# Reshaping a nanobody against a Suppressor of fused domain protein

The target was a Suppressor of fused domain protein from Loktanella sp. IMCC34160, possibly a single domain of it. Its site combined a hydrophobic patch, formed by strands and a loop, with several acidic side chains.

Target sequence: MLPVIRQEGTEFMDLAAIRKIREKDVYPELFGEANRPPFKLQQEVFGAFGDVEVDAHWLEFQICEFKPTAERASWLYVTSGYSDPQGVDPADYNPNGESGVGVEFFLETEEKADWAIMRLQSLLAYDLLLADGQVDGEPLAFHDVIPLNHPVDGNDRCQIMNMVMIPPERPPEAFSLPSGNVMLAGFVGITNAERDFAAQFGMEHLTDKLRAAEACPVTLPKRESVV

Starting nanobody (VHH): QVQLQESGGGLVQAGGSLRVSCAASGRTFTLAAIAWFRQAPGKEREFLAAMRLVRGPKYGDSVRGRFTISRDYAKNSVDLQLDGLRPEDTAVYYCAAILSGRGLTDPEKYNYWGQGTQVTVSS

This is the structural model for those sequences.
């Protein structure tokens, strides 16, 4: 009797293979045509947080840029790295569980936007430092407001001074990798007045107003406050 | 609409294991954090674990290492594996959903609750 070799593709599903599947198969299927090559998380981004230690594997995280599609009129920027099954033997993958941290961040814009790449890089760096314990606080959760302390796009007239982590407004809310499932976490820009409104009246009331004004999930640097 | 249904409770001997499951309907599975609580007779509801939408599991102090929470995307469920059960673990086990990402250990913050499933651990 010959021994049974249980190689249902797991030996070919190392970290590099997972990254390739996510970036070359899954992301294009979900988000459409990529525009520019992915942008790596840069060590310089961490400088904004003071004297911190940067783990080398964080610098392998990427921001992927996707063009509008027939179904999505916006540009989409999505992270690639949080869902890496870092340090997990492929034989131990659980397809019904989470891959890596189990999340990737995204942000939508009306037009191609270098600032969106910079904002996602900053949000990744901040969240990584929170999770590593180098910055006080807990890792980001839905409905958290992150003050930027500057206009989102660098324009002095822009009133968008904060980012909010929100659940996706429309599918896909999640996707699958051979290593497990991944939730998508969106970010939308809001004004200081909107931040204050949400603190007083609740984030669900703010997001209702933003949806009514078509100011969510796409970040609109030129818009006025809805409150 | 949020609907939660627990299953998997029952009678088990001390040292044994059970798996309780919380099936979520609609968009609850992707829009809410889902937690497990328990309530023994005459006691307050106790936080056991939550599956956060972002960052995965959060555990209560009393069950760390014995209970494991997981999300099953195939069944749209959040499951709690109960290992090393003791008679003092006897309680009604409830799943609950909260739309906020904060306040996960406070039962008063949860807007949606299942009917509960009885877990009984004999000595």
């Amino acid at each position: 009797m010959l021994p049974v070799i249980r190689q249902e593709g797991t030996e070919f599903m190392d970290l590099a293979a997972i990254r390739k599947i996510r970036e070359k198969d899954v992301y294009p299927e979900l988000f459409g045509e990529a525009n520019r090559p992915p942008f790596k998380l840069q060590q310089e981004v961490f400088g904004a947080f003071g004297d911190v230690e940067v783990d080398a594997h964080w610098l392998e995280f990427q921001i992927c840029e996707f063009k509008p599609t027939a179904e999505r009129a916006s540009w989409l920027y999505v992270t690639s790295g949080y869902s890496d099954p870092q340090g997990v033997d492929p034989a131990d993958y659980n397809p019904n569980g989470e891959s890596g941290v189990g999340v990737e961040f995204f942000l939508e814009t009306e037009e191609k936007a270098d600032w969106a790449i910079m904002r996602l890089q900053s949000l990744l760096a901040y969240d990584l430092l929170l999770a590593d314990g180098q910055v006080d606080g807990e890792p980001l959760a839905f409905h958290d407001v992150i003050p930027l302390n500057h206009p989102v796009d660098g324009n002095d007239r822009c009133q968008i001074m904060n980012m909010v982590m929100i659940p996706p407004e429309r599918p896909p809310e999640a996707f699958s990798l051979p290593s497990g499932n991944v939730m998508l976490a969106g970010f939308v820009g809001i004004t200081n007045a909107e931040r204050d409104f949400a603190a007083q009246f609740g984030m669900e009331h703010l997001t209702d107003k933003l949806r009514a004004a078509e100011a969510c999930p796409v970040t609109l640097p030129k818009r006025e406050s809805v409150v | 609409q949020v609907q939660l249904q627990e299953s998997g409770g029952g009678l088990v001997q001390a040292g044994g294991s059970l798996r309780v499951s919380c099936a979520a309907s609609g968009r609850t599975f992707t829009l809410a954090a889902i937690a497990w609580f328990r309530q023994a007779p005459g006691k307050e509801r106790e936080f056991l674990a939550a599956m956060r939408l972002v960052r995965g599991p959060k555990y209560g102090d009393s069950v760390r290492g014995r209970f494991t929470i997981s999300r099953d995307y195939a069944k749209n469920s959040v499951d709690l594996q109960l290992d090393g059960l003791r008679p003092e673990d006897t309680a009604v086990y409830y799943c609950a959903a909260i739309l906020s990402g904060r306040g996960l250990t406070d039962p008063e913050k949860y807007n949606y609750w299942g009917q509960g499933t009885q877990v009984t651990v004999s000595s």

Every structure and outcome here was predicted, and none came from a binding experiment. Numbering runs sequentially along each chain, without an antibody scheme. Residues belong to the nanobody unless identified as the target's.

At the start, L53 and V54 in CDR2 covered target F142, V103 and M183. Arginines from all three CDRs formed salt bridges: R27 with target E173, R55 with target D127, and R102 with target E138 and D144.

## 1. R55->Y and R102->K

The design combining R55->Y and R102->K ranked lower than the start. Both substitutions replaced salt-bridging arginines: tyrosine has no charge, while lysine keeps the charge but offers fewer hydrogen bonds. No reliable pose emerged, and neither substitution could be blamed individually from this design.

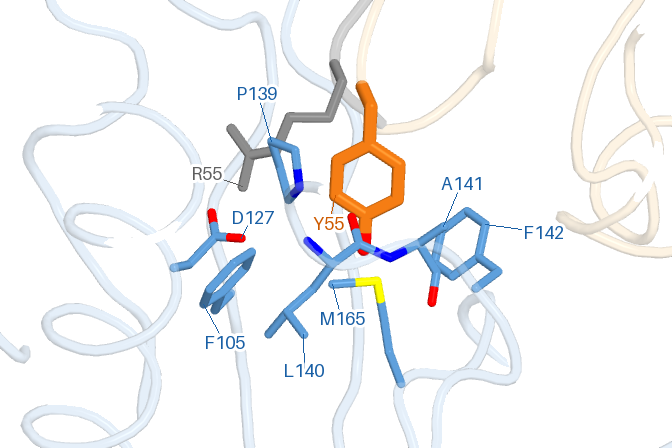
R55->Y overlaid on the earlier pose near target D127, P139 and F142, with the old side chain gray, the new one orange and target residues blue. Here and below, any dashes link polar atoms that lie close in one sampled model; a bond that most other predictions lack is treated as absent in the text.

## 2. R55->I

R55->I also ranked lower. Arginine had lain against target P139 while pairing with target D127. Isoleucine is shorter and cannot pair with an acid, a plausible cost, although its own placement was uncertain.

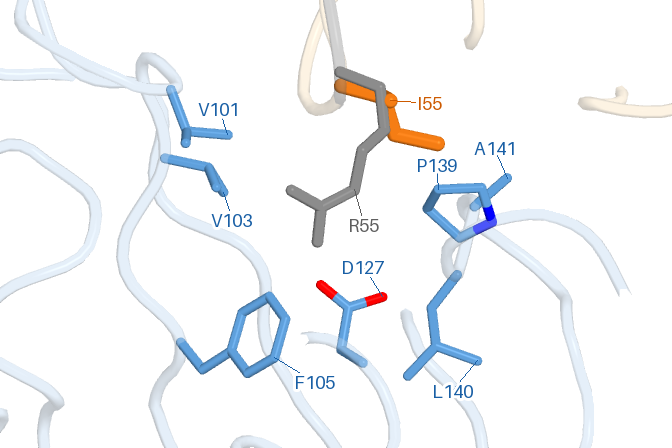
R55->I overlaid on the earlier pose near target V103, D127 and P139.

## 3. R55->Y

On its own, R55->Y ranked lower than the start, again without a dependable pose. Tyrosine was therefore unfavorable even with R102 intact, perhaps because an aromatic ring could not make up for the salt bridge to target D127.

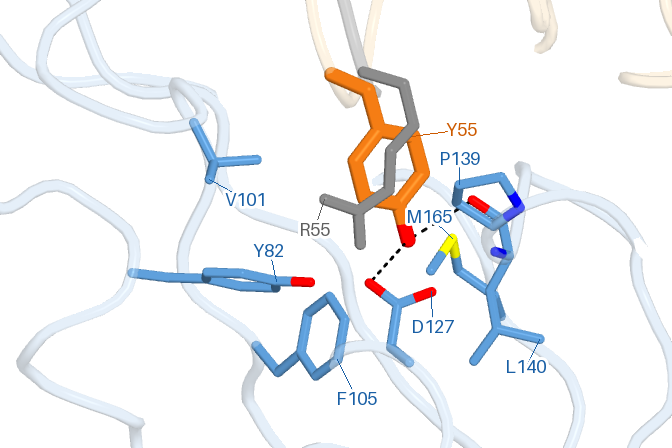
R55->Y among target Y82, F105, D127 and P139.

## 4. F29->H and T30->R

Together, F29->H and T30->R in CDR1 ranked higher, giving a new best design so far. F29 had only grazed target M183, whereas H29 rested against target E173, previously the partner of T30. R30 formed a salt bridge with target E169, though it also approached the positive charge of target R211.

Elsewhere, A32 gained contact with target F142, and V54 with target M165. Polar and basic side chains probably suited the target's acidic loop, but the two contributions were not separated. Both substitutions were carried forward.

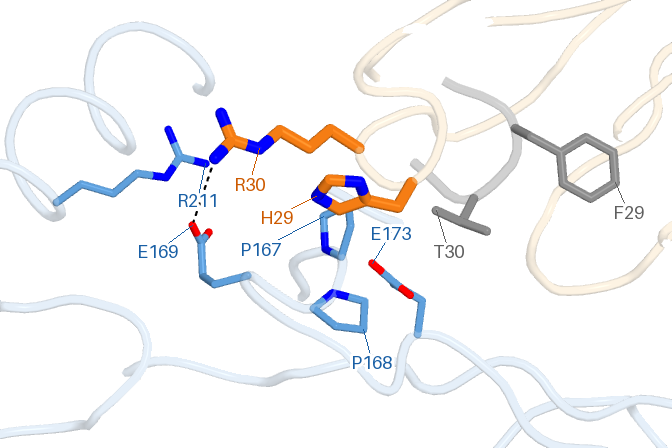
F29->H and T30->R near target E169, E173 and R211, with the old binder overlaid on the new pose.

## 5. R55->P

With R55->P, the design ranked lower than the best design so far. By now R55 also donated a hydrogen bond to the backbone of target L140. Proline could supply neither that bond nor the salt bridge, a likely explanation, though the new pose was too uncertain to interpret.

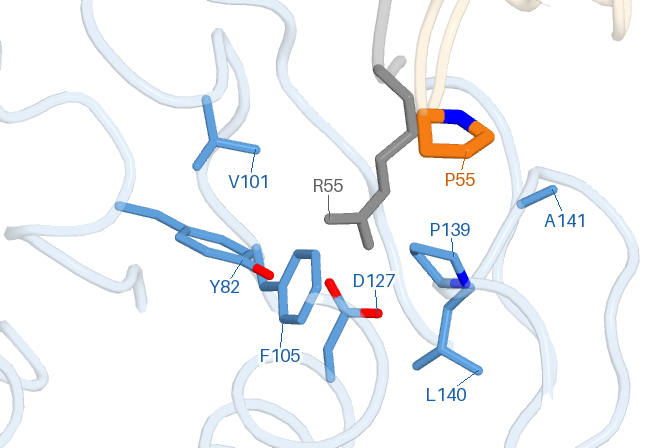
R55->P near target D127, P139 and L140.

## 6. G101->L

G101->L in CDR3 ranked far lower. Glycine had made a backbone-to-backbone hydrogen bond with target F142, and the leucine design could not be placed reliably. Such a close approach may leave no room for a bulky side chain, or may require backbone angles that favor glycine.

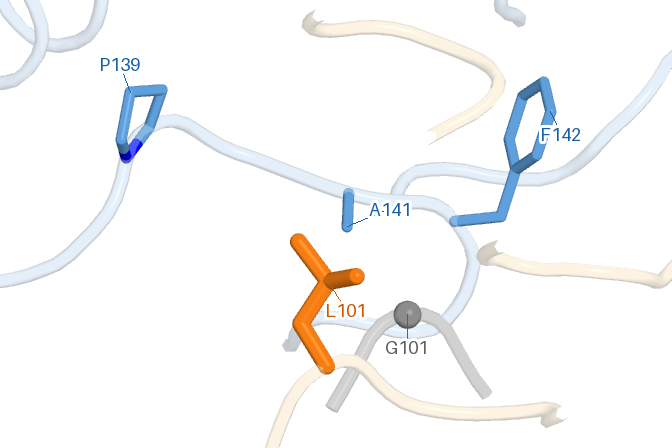
G101->L beside target P139, A141 and F142.

## 7. S100->G

The neighboring substitution S100->G ranked far higher and was kept. Serine and glycine both merely brushed target F142 and H143, so direct contacts did not explain the gain. Elsewhere, R102 settled against target A141 and R30 against target R211. Glycine's flexibility may have let CDR3 fit the target loop better.

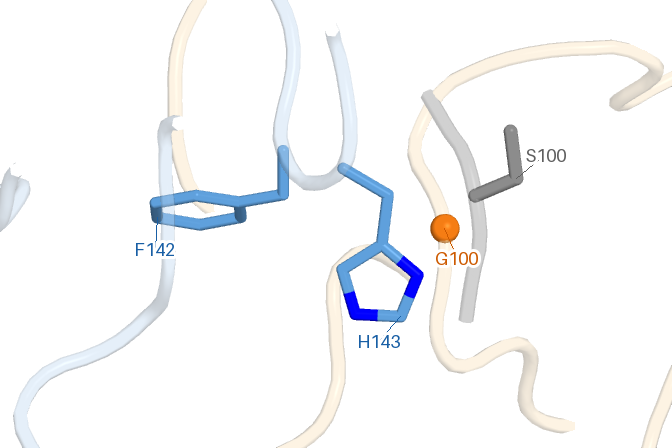
S100->G beside target F142 and H143.

## 8. L53->F

L53->F in CDR2 ranked higher and joined the best design so far. Leucine had rested on target M183, yet the larger phenylalanine made only glancing contact with it. The contacts left this improvement unexplained.

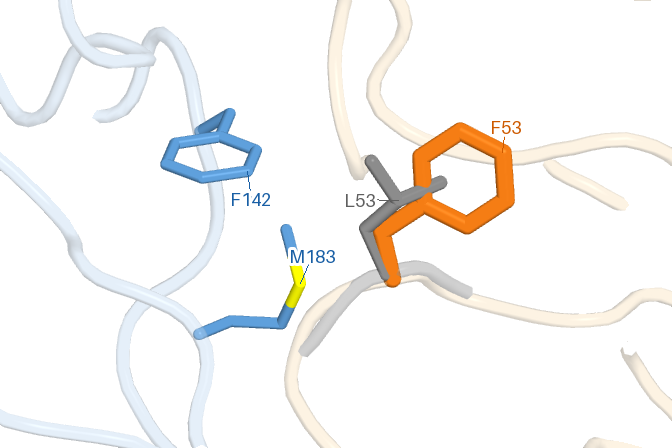
L53->F near target F142 and M183.

## 9. G100->S

Restoring serine with G100->S gave a design that ranked lower. Contact with target F142 and H143 stayed marginal, which supported the inference that position 100 acted through loop shape.

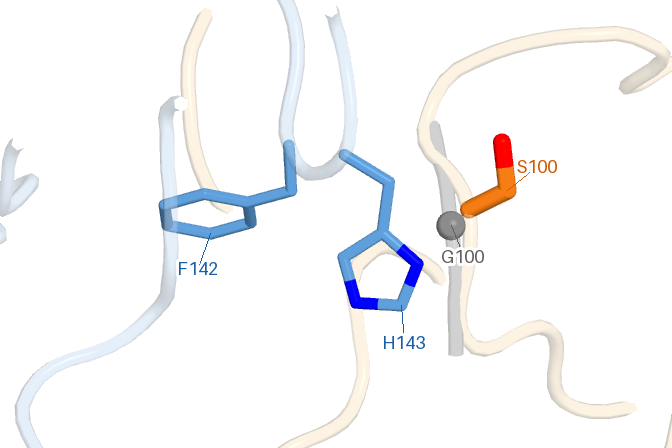
G100->S beside target F142 and H143.

## 10. H29->W and R102->Y

The pair H29->W and R102->Y ranked far lower. H29 had leaned on target E173, while R102 had bridged target E138 and D144 and hydrogen-bonded to the backbone of target P139. Lost charge in CDR3 or added bulk in CDR1 could have been responsible, but no trustworthy pose was available to examine.

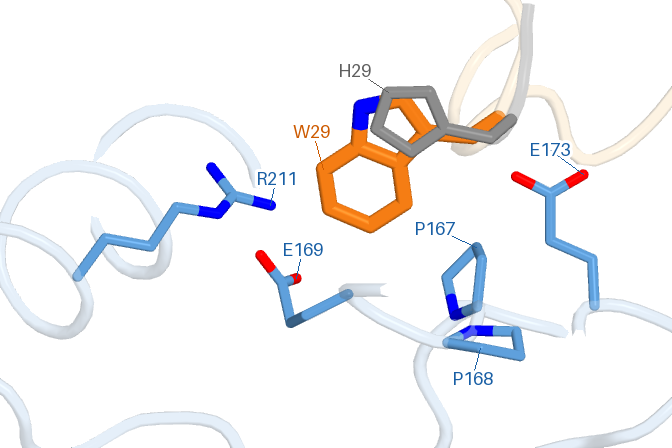
H29->W overlaid on the earlier pose near target P167, E169 and E173.

## 11. R55->P and G100->S

Combining R55->P with G100->S ranked lower. P55 lay against target P139, L140 and A141 without arginine's polar bonds, and S100 scarcely reached target H143. R52 and K58 paired with target E138 in place of R102, while A32 left target F142. New salt bridges thus came without a net benefit.

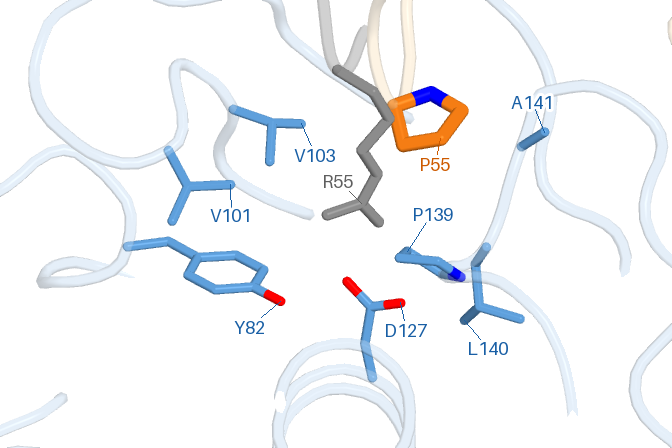
R55->P near target D127, P139, L140 and A141.

## 12. R55->P

Tried alone again, now in the presence of F53 and G100, R55->P still ranked lower. Proline touched target P139 and A141, but the bonds to target D127 and L140 were gone. G101 also lost its hydrogen bond to target F142, and R52 replaced R102 at target E138, suggesting that a CDR2 substitution could unsettle CDR3.

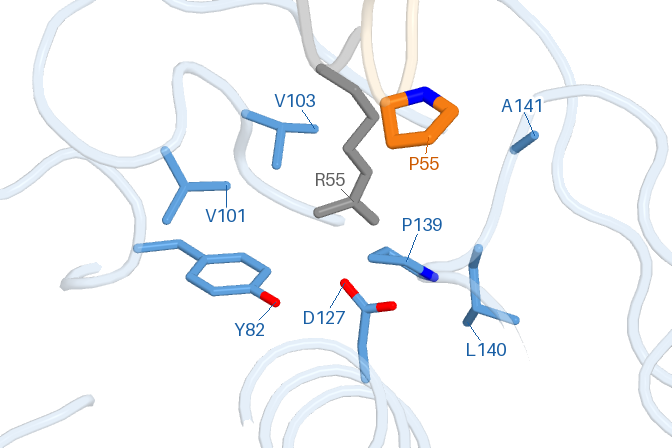
R55->P among target V101, D127, P139 and A141.

## 13. A32->S and R55->P

A32->S with R55->P ranked about level with the best design so far and was not adopted. S32 only skimmed target F142, where alanine had packed, and P55 sat against target P139, L140 and A141. CDR3 again lost polar bonds, but F53 gained contact with target F142, and V54 with target M183.

Compared with design 12, serine appeared to offset the cost of proline, possibly through this extra hydrophobic packing. It was not tested alongside R55.

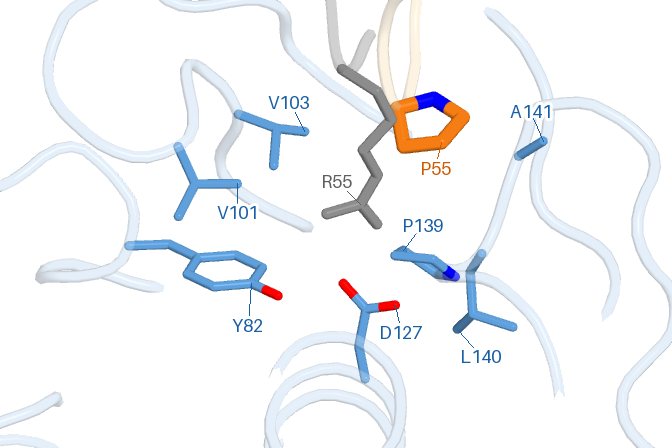
R55->P near target V103, P139, L140 and A141.

## 14. R30->K and G100->T

The design carrying R30->K and G100->T ranked far lower. K30 gave up arginine's packing against target R211, and T100 hardly met target F142. H29 lost target E173, while both A32 and G101 lost their contacts with target F142. Branched threonine may have distorted CDR3, in keeping with the serine results, but lysine could also have contributed.

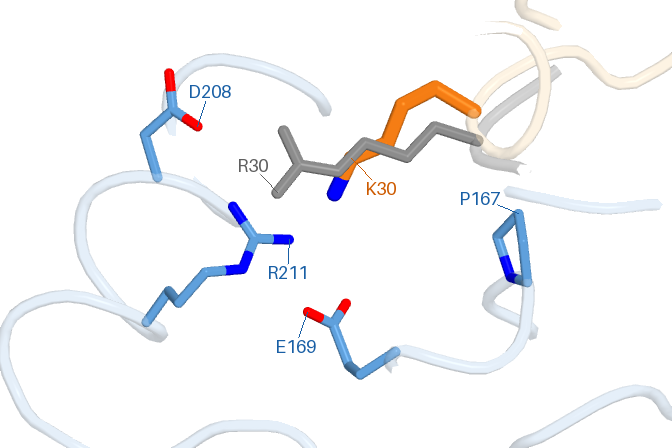
R30->K near target P167, E169, D208 and R211.

## 15. R55->K

R55->K ranked far lower. Lysine retained the salt bridge to target D127, the hydrogen bond to target L140 and the packing against target P139, and it added contact with target V101. These contacts did not explain the drop, but positive charge alone was evidently insufficient.

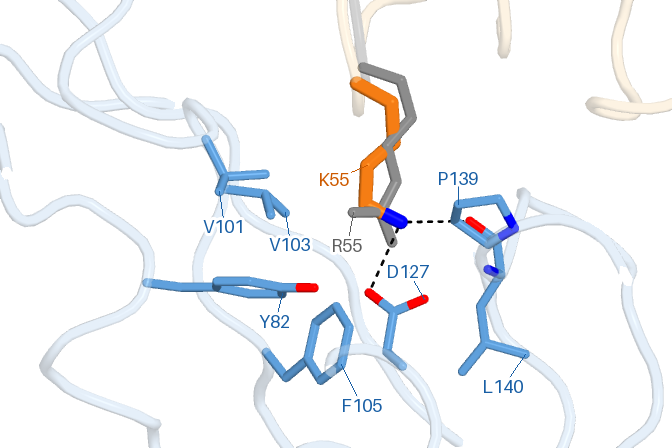
R55->K among target V101, D127, P139 and L140.

## The final design and what the target wants

Design 8 was the best overall, carrying F29->H, T30->R, L53->F and S100->G. It ranked far higher than the start, and its interface was predicted with confidence.

Final sequence: QVQLQESGGGLVQAGGSLRVSCAASGRTHRLAAIAWFRQAPGKEREFLAAMRFVRGPKYGDSVRGRFTISRDYAKNSVDLQLDGLRPEDTAVYYCAAILGGRGLTDPEKYNYWGQGTQVTVSS

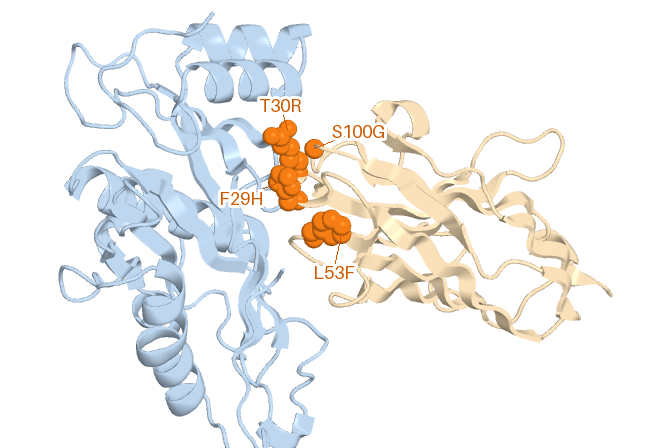
The final complex, with the target pale blue, the binder pale orange and side chains that differ from the start as orange spheres.

The predictions favored a binder that gripped the target loop from E138 to F142 with two arginines, R55 also reaching target D127 and R102 reaching target D144. Nonpolar A32 and V54 covered target F142, with V54 extending to target V103 and M165. Framework Y73 added contact with target N181, and L99 with target H143 and E204.

Glycine was preferred at both 100 and 101, probably so that the CDR3 backbone could lie against the target. Histidine at 29 and arginine at 30 were favored as a pair, although the salt bridge from R30 to target E169 did not persist. Phenylalanine was preferred to leucine at 53 for no evident structural reason.

The predictions argued against adding side chains at 100 or 101 and against replacing R55, even with lysine; only proline accompanied by S32 broke even. Replacing R102 also looked unfavorable, though it was tested only alongside other substitutions.